# Fitting a helical minibinder to the sheet of an NTF2 family protein

The starting design was a 68-residue minibinder whose two helices lay across the β-sheet of its target, a nuclear transport factor 2 (NTF2) family protein from Streptomyces.

Target sequence: MTGSRGTDHAHAGMLRALYADLTQIGQYTSDDVVYHLAHRDLGLDLPGKLYGKQAVIDCELALHRATGGTLTACIDAVTANDHFAAVTGTFHAEFAARPLAFPFCGVWRFRDGQIVEHWQNAYDPAALHQLLGDALVSPGQ

Starting binder: MEEEEEELEEEEEEEEEEEEEEEEWREILEDIEEIASELGFKNPNGASKRKKALFRAFEEFLEEERED

Computed backbone of the complex, before any changes:
């Protein structure tokens, strides 16, 4: 294994492949993976965590459908060590015929070559809240 | 007394493992910020917000590991 600043680590390569098609997440995770969702700090009446591989797969598929398949990730940087990787970049999507771009960063935790935990972070959580509400029909307060 | 020492040694080992993972997370945060800083000559926005978001995720990690 070789790496300048960890960008050549095998886990970084895995994440580049994953971010090219997030619907393939199940290939990379353990059965008991935990996701910390980007909206968890917004005070929404929605779960902030997902437990288990199938829940994570379903979430990524739902996001794919909610954005009409236009959600893509542009990675600015990714680096890793044996147990963690960090990524920063920008998600792009088209919603209601308007392009949206929201910067993100995330941390991924690995054990035995599998993803076991992930923390999603959005820099503009209010914009994320609006997108989720529009796409998923926000419950009335 | 002997049971107390064994229990303390087990707690010490768990704290050392948590400290190692904590250090690995700090390392990854420093590495990503160093790389992003080099790219910042091209994309100067958002660095402070990114650091804050990653630090909050780190606090969540620390809190859950200590409670489990």
């Amino acid at each position: 294994m070789t790496g300048s600043r960890g960008t050549d680590h095998a886990h970084a390569g895995m994440l580049r492949a994953l971010y090219a098609d997030l619907t393939q997440i199940g290939q990379y995770t353990s059965d008991d993976v935990v996701y910390h969702l980007a909206h968890r700090d917004l005070g929404l009446d929605l779960p902030g965590k997902l437990y288990g591989k199938q829940a994570v797969i379903d979430c990524e598929l739902a996001l794919h459908r909610a954005t009409g398949g236009t959600l893509t990730a542009c990675i600015d940087a990714v680096t890793a060590n044996d147990h963690f990787a960090a990524v920063t970049g920008t998600f792009h999507a088209e919603f209601a015929a308007r392009p949206l771009a929201f910067p993100f960063c995330g941390v991924w935790r690995f054990r035995d070559g599998q993803i076991v935990e992930h923390w999603q972070n959005a820099y503009d959580p209010a914009a994320l809240h609006q997108l989720l509400g529009d796409a998923l029909v926000s419950p009335g307060q | 007394m002997e049971e107390e020492e064994e229990e303390l040694e087990e707690e010490e080992e768990e704290e050392e493992e948590e400290e190692e993972e904590e250090e690995e997370w700090r390392e990854i945060l420093e590495d990503i910020e160093e790389i992003a800083s080099e790219l910042g000559f091209k994309n100067p926005n958002g660095a402070s917000k990114r650091k804050k978001a990653l630090f909050r995720a780190f606090e969540e990690f620390l809190e859950e590991e200590r409670e489990d």

All structures and binding effects here were computed, and only experiments could confirm them.

On binder helix 1, Glu21 formed salt bridges with target Arg109 and Arg111, while Trp25, Ile28, Ile32 and Ile35 made a hydrophobic stripe against the sheet. Helix 2 ran past target Tyr123, Asn121 and Trp119, and its Glu60 paired with target Arg40. Below, residues belong to the binder unless marked as the target's.

## The charged rim and the middle of the sheet

The first mutant, Glu38Leu + Ala53Glu, was predicted to bind worse than the start. Glu38 had no lasting contact, whereas Ala53 sat against target Asn121. A long, charged side chain may have fitted poorly there, but the mutant had no reliable pose in which to check.

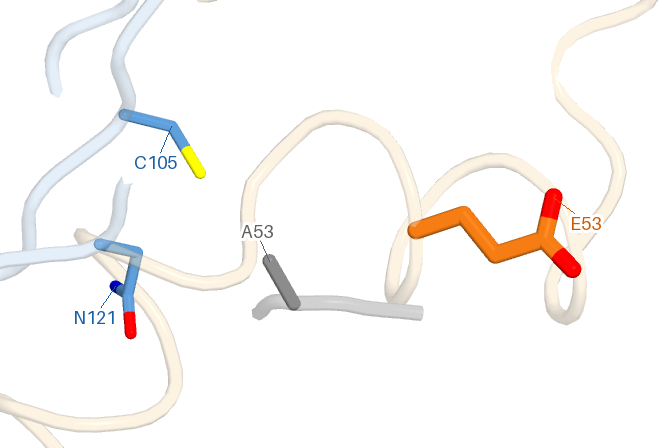
Ala53Glu overlaid on the earlier pose, with the old side chain gray, the new one orange, and target Cys105 and Asn121 blue. Only one of the repeated predictions is pictured each time, with dashes for its possible hydrogen bonds; the description keeps to bonds found in a majority of the models.

Predicted binding was also weaker for Glu21Arg + Leu39Tyr. Arginine put a positive charge where glutamate had paired with two target arginines, and tyrosine added bulk where leucine had touched target Asp76. Repulsion was a plausible cause, though the binder's placement was uncertain.

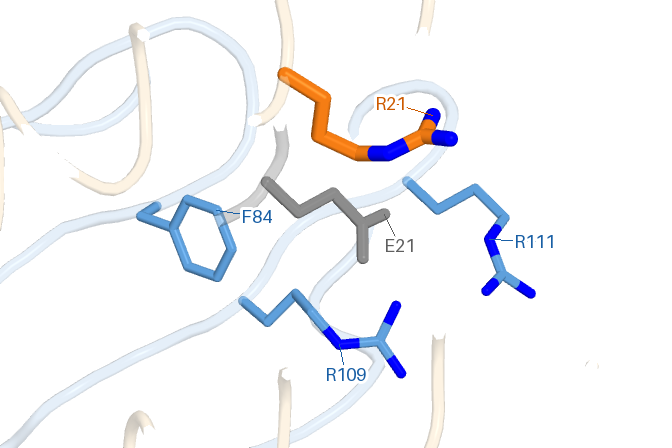
Glu21Arg with target Phe84, Arg109 and Arg111.

Glu21Arg + Glu64Leu was likewise predicted to bind more weakly, with no dependable pose. Removing Glu64 should have eased repulsion from target Glu117, so suspicion fell on the arginine shared with the previous mutant.

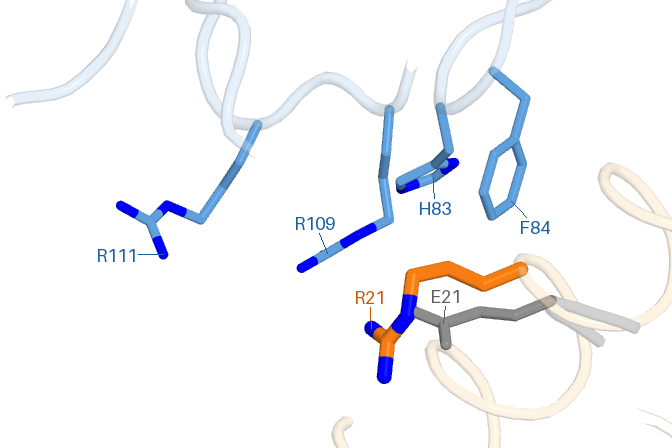
Glu21Arg beside target His83, Phe84, Arg109 and Arg111.

Ile28Val + Arg50Leu left predicted binding about the same and was not kept. Valine stayed on target Phe84 but traded target Thr79, Ala80 and Asn81 for Ala85 and Ala86. Leucine retained arginine's contact with target Tyr123 and added target Cys105. Even with a new salt bridge from Glu27 to target Arg5, the rearrangement brought no net gain.

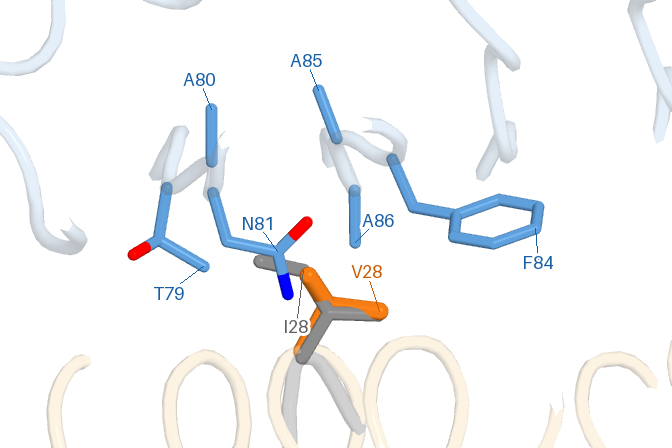
Ile28Val among target Thr79, Ala80, Asn81, Phe84, Ala85 and Ala86.

With Asp31Lys + Glu34Gln + Ala53Lys, predicted binding was weaker. Asp31 had rested on target Thr79 and Ala53 on target Asn121, while Glu34 had no regular partner. The new contacts could not be trusted, but both charges at position 53 had now accompanied a loss, hinting at limited room.

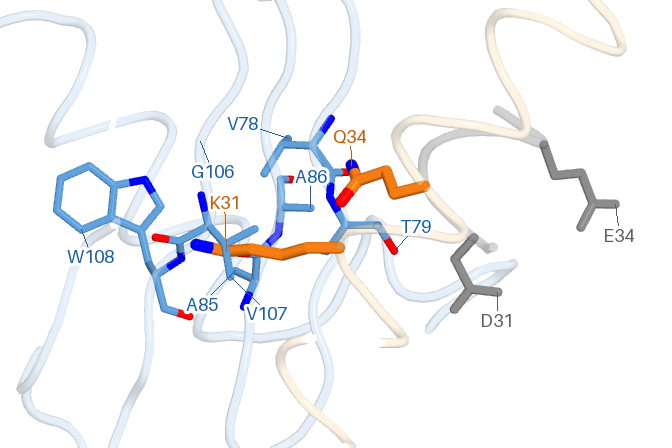
Asp31Lys and Glu34Gln overlaid on the earlier pose, with target Val78, Thr79, Ala86 and Val107.

Ile35Leu + Glu38Ala was predicted to bind about as well as the start, which remained the best design so far. Isoleucine had packed against target Ala77 and Thr79, whereas leucine only grazed target Thr7, Ala77 and Val78. Position 38 stayed out of contact. This end of the stripe apparently tolerated looser packing.

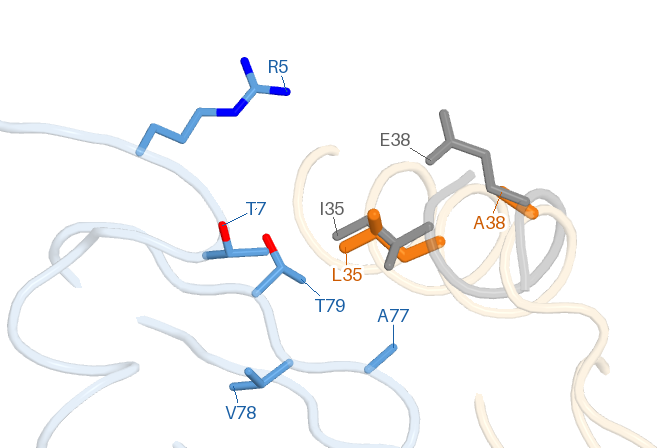
Ile35Leu and Glu38Ala with target Thr7, Ala77, Val78 and Thr79.

## Around target Phe84 and Trp119

Ile28Val + Glu65Phe was predicted to bind worse and could not be placed with confidence. Valine had been tolerated earlier, which pointed tentatively to Phe65. Glu65 had only brushed target Arg109, although its charge may have suited that neighborhood.

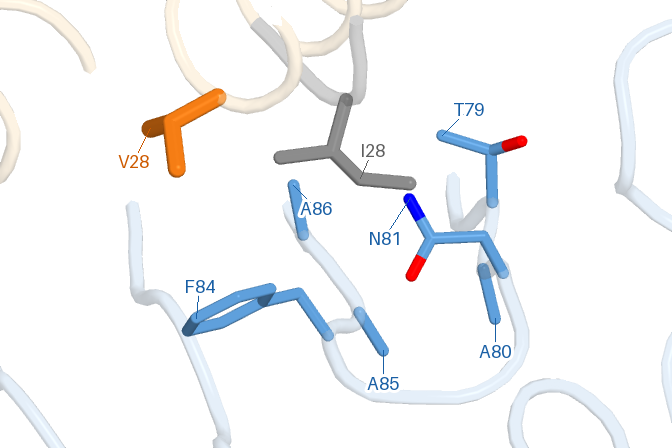
Ile28Val overlaid on the earlier pose, near target Thr79, Asn81, Phe84 and Ala86.

For Ile28Trp + Ala57Glu, the prediction was again weaker binding. Ile28 had nestled among target Thr79, Ala80, Asn81 and Phe84, and Ala57 had faced target Trp119. An oversized ring or a partly buried carboxylate could each have been responsible, and no clear pose emerged to separate them.

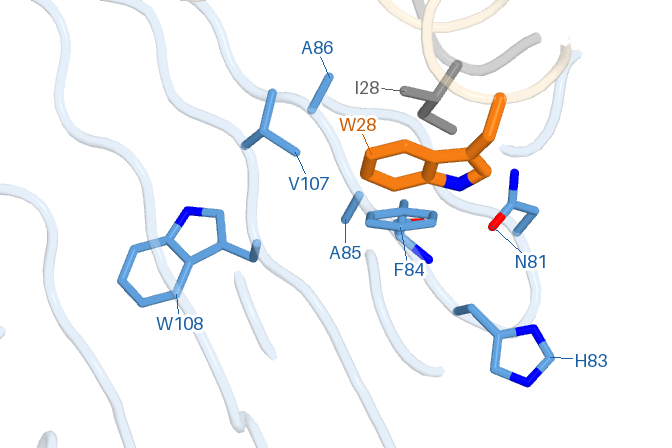
Ile28Trp overlaid on the earlier pose, with target Asn81, Phe84, Ala86 and Val107.

Glu24Phe + Leu39Tyr + Ala57Val was predicted to bind more weakly, and its geometry was unresolved. Glu24 had hydrogen-bonded to target His83 and, through a backbone interaction, to target Asn81. A phenyl ring probably suited this polar loop poorly, but the added bulk near target Asp76 and Trp119 may also have mattered.

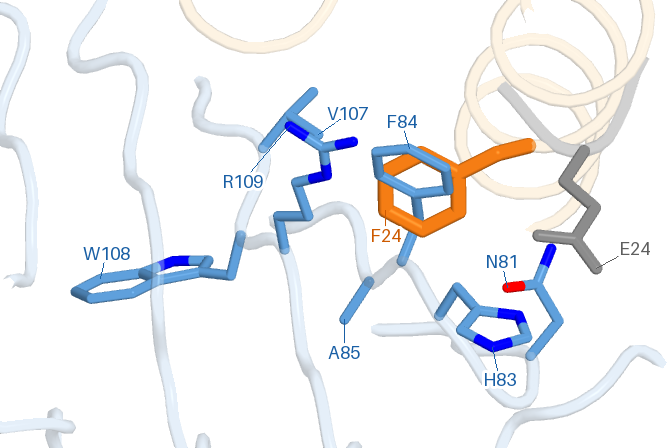
Glu24Phe overlaid on the earlier pose, beside target Asn81, His83 and Phe84.

The double charge reversal Glu21Lys + Lys49Glu gave weaker predicted binding, without a convincing pose. Lys49 had lain against target Tyr123, where glutamate offered less hydrocarbon. Lys21 again put a positive charge at the position facing target Arg109 and Arg111, consistent with repulsion.

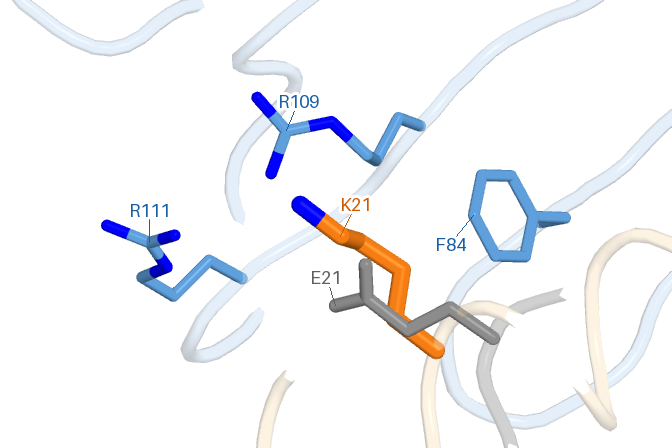
Glu21Lys with target Phe84, Arg109 and Arg111.

Glu24Ser + Trp25Ile + Ile28Asn was predicted to bind worse too. All three original residues had touched target Phe84, so shrinking two and making the third polar may have left that ring poorly covered. The modelled complex was too uncertain to confirm this.

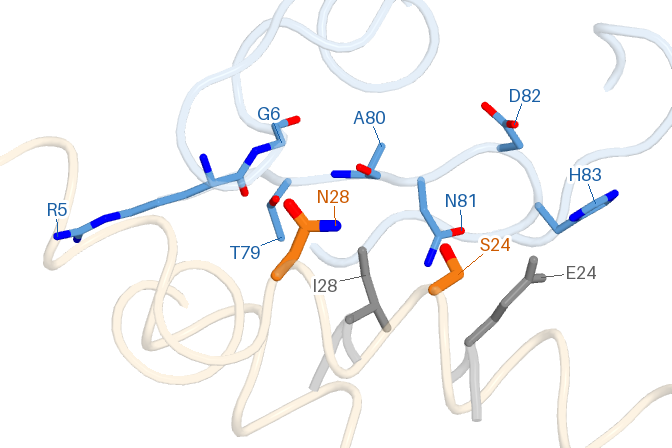
Ile28Asn and Glu24Ser overlaid on the earlier pose, with target Arg5 and Thr79 through His83.

Glu21Asp + Trp25Leu + Lys49Met was predicted to bind more tightly and became the best design so far. Aspartate still touched target Phe84 and paired with target Arg109, though no longer with Arg111. Leucine kept only target Phe84, where tryptophan had also reached Val107 and Trp119, and methionine took over the contact with target Tyr123.

Elsewhere, Glu27 gained a salt bridge to target Arg5 and Glu60 settled against target Trp119. A smaller residue at 25 may have let the helices seat better, or uncharged methionine may have suited the tyrosine ring, but no swap was tested alone.

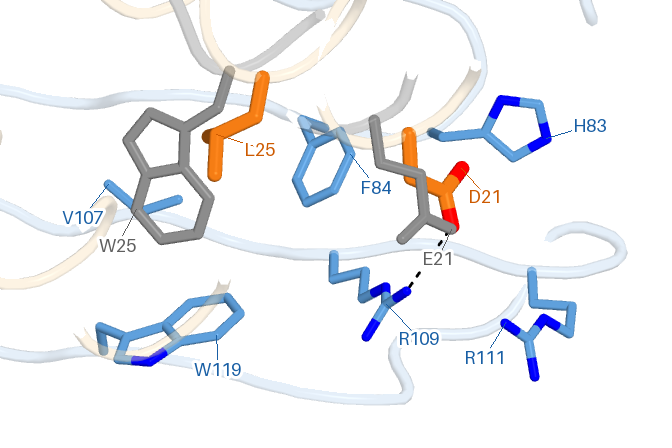
Glu21Asp and Trp25Leu with target Phe84, Val107, Arg109, Arg111 and Trp119.

Adding Ile28Val + Ala57Thr made predicted binding stronger again, and both swaps were carried forward. Valine gave up target Thr79 but kept isoleucine's other neighbors. Threonine preserved alanine's packing against target Val107 and Trp119 and added a hydrogen bond to target Asn121, while Glu27 gained one to target Asn81. With both a methyl and a hydroxyl, threonine seemed well matched to this mixed surface, although the gain belonged to the pair.

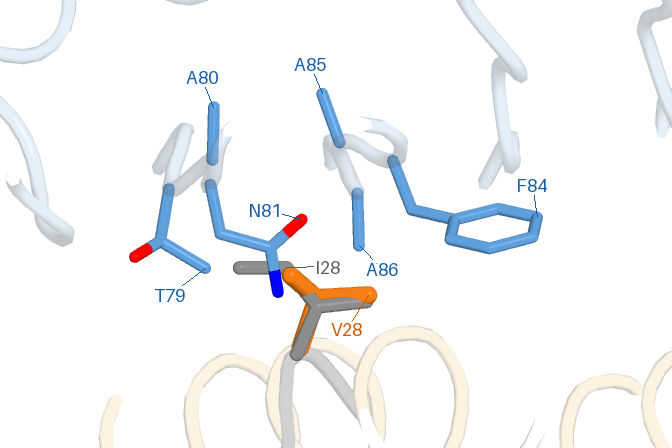
Ile28Val beside target Thr79, Ala80, Asn81, Phe84, Ala85 and Ala86.

Against that design, Glu24Ile + Leu25Lys + Glu60Gln was predicted to bind far worse. The swaps removed the polar side chain at target His83, put a charge where leucine had met target Phe84, and neutralized the partner of target Arg40. With no credible pose, the loss could not be apportioned.

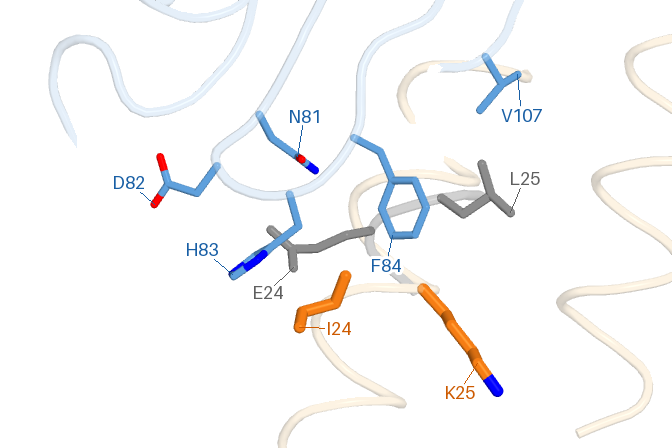
Glu24Ile and Leu25Lys with target Asn81, Asp82, His83, Phe84 and Val107.

## The target's Tyr123 patch and the helix 1 face

Arg50Leu + Leu62Tyr was predicted to bind better, making it the best design so far. Leucine kept arginine's contacts with target Cys105 and Tyr123 and added target Thr88, plausibly a better match for a largely nonpolar patch. Leu29 also reached target Val107, while Leu54 left target Cys105. Position 62 had no persistent target contact before or after. Still, Arg50Leu had appeared in a neutral mutant earlier, so Tyr62 or the changed background may have contributed.

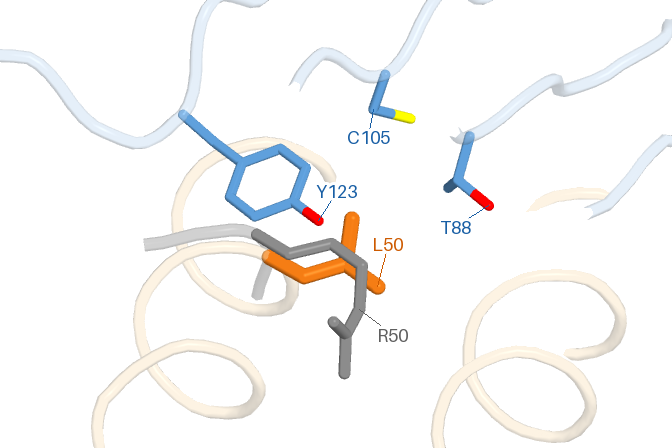
Arg50Leu with target Thr88, Cys105 and Tyr123.

Predicted binding was essentially unchanged by Asp21Pro + Val28Ile, which was set aside. Proline stayed against target Phe84 but lost the salt bridge to target Arg109. Isoleucine reached further, to target Arg5, Thr79 and Ala86, while Glu27 lost its hydrogen bond to target Asn81. Gains and losses may have cancelled, and an acid at 21 appeared dispensable here.

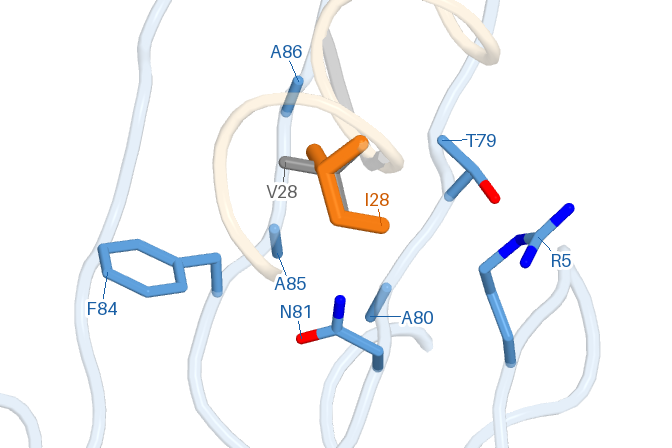
Val28Ile among target Arg5, Thr79, Asn81, Phe84 and Ala86.

Leu25Tyr + Glu27Tyr + Met49Tyr was predicted to bind far more weakly. Glu27 had bonded with target Arg5 and Asn81, and tyrosine could not replace its charge. Rigid rings might also have fitted awkwardly where Leu25 and Met49 had met target Phe84 and Tyr123, though no trustworthy pose showed this.

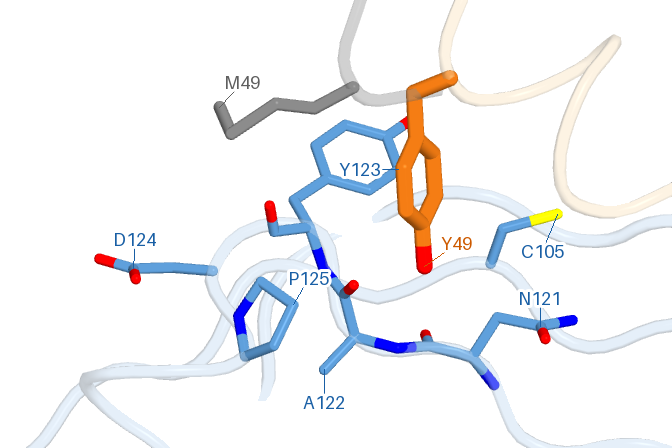
Met49Tyr near target Cys105, Asn121, Tyr123 and Pro125.

## The target's Arg40 loop and Thr79 strand

Arg56Glu + Glu60Asp weakened predicted binding. Arg56 had made a salt bridge to target Asp41 and a hydrogen bond to target Asn121. Glutamate lost both and placed a like charge beside that aspartate, and Leu50 also slipped off target Thr88. Because Asp60 kept the contacts with target Arg40 and Trp119, the reversal at 56 seemed the likelier cause.

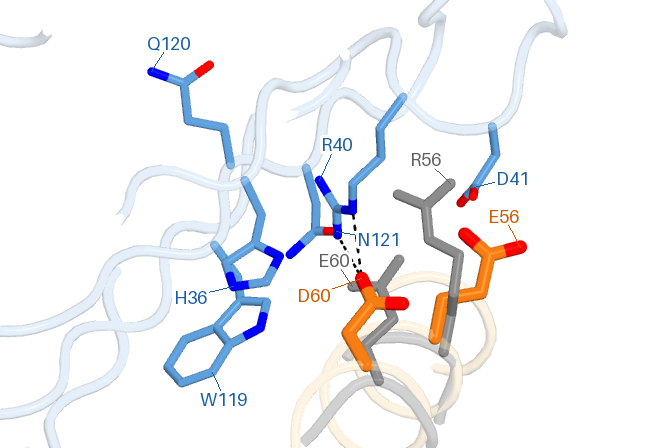
Glu60Asp and Arg56Glu with target Arg40, Asp41, Trp119 and Asn121.

Ile32Ala + Glu60Asp was predicted to bind far worse than the best design so far. Ile32 had covered target Ala77, Val78, Thr79 and Ala86, whereas alanine only skimmed the last two. Asp60 again held its salt bridge, suggesting that the large loss came mainly from a gap in the hydrophobic stripe.

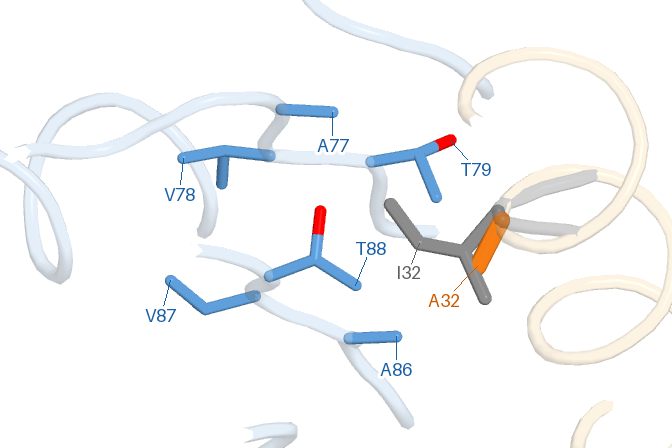
Ile32Ala over target Ala77, Val78, Thr79, Ala86 and Thr88.

## The interface as a whole

The best design overall carried Glu21Asp + Trp25Leu + Ile28Val + Lys49Met + Arg50Leu + Ala57Thr + Leu62Tyr. It was predicted to bind far better than the start, with a confidently modelled interface.

Final binder: MEEEEEELEEEEEEEEEEEEDEEELREVLEDIEEIASELGFKNPNGASMLKKALFRTFEEFYEEERED

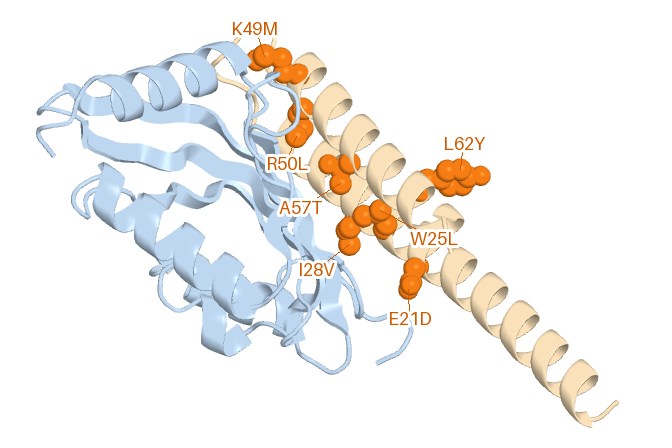
The final complex, with the target pale blue, the binder pale orange, and side chains that differ from the start as orange spheres.

Along the target's sheet, the predictions favored medium aliphatic side chains: leucine at 25 against target Phe84, valine or isoleucine at 28, and isoleucine at 32. On helix 2 they favored Met49 and Leu50 by target Tyr123, a small residue at 53, and Thr57 between target Trp119 and Asn121. Phe61 lay against target Phe84 and Trp119 but was never varied.

At the rim, the favored design matched polar partners: Glu24 with target His83, Glu27 with target Arg5, Arg56 with target Asp41, and Glu60 with target Arg40. The predictions argued against a positive charge at 21, charges at 25, 53 or 57, a bulky or polar residue at 28, and trimming 32 to alanine. Since every mutant combined swaps, each of these preferences remained an inference.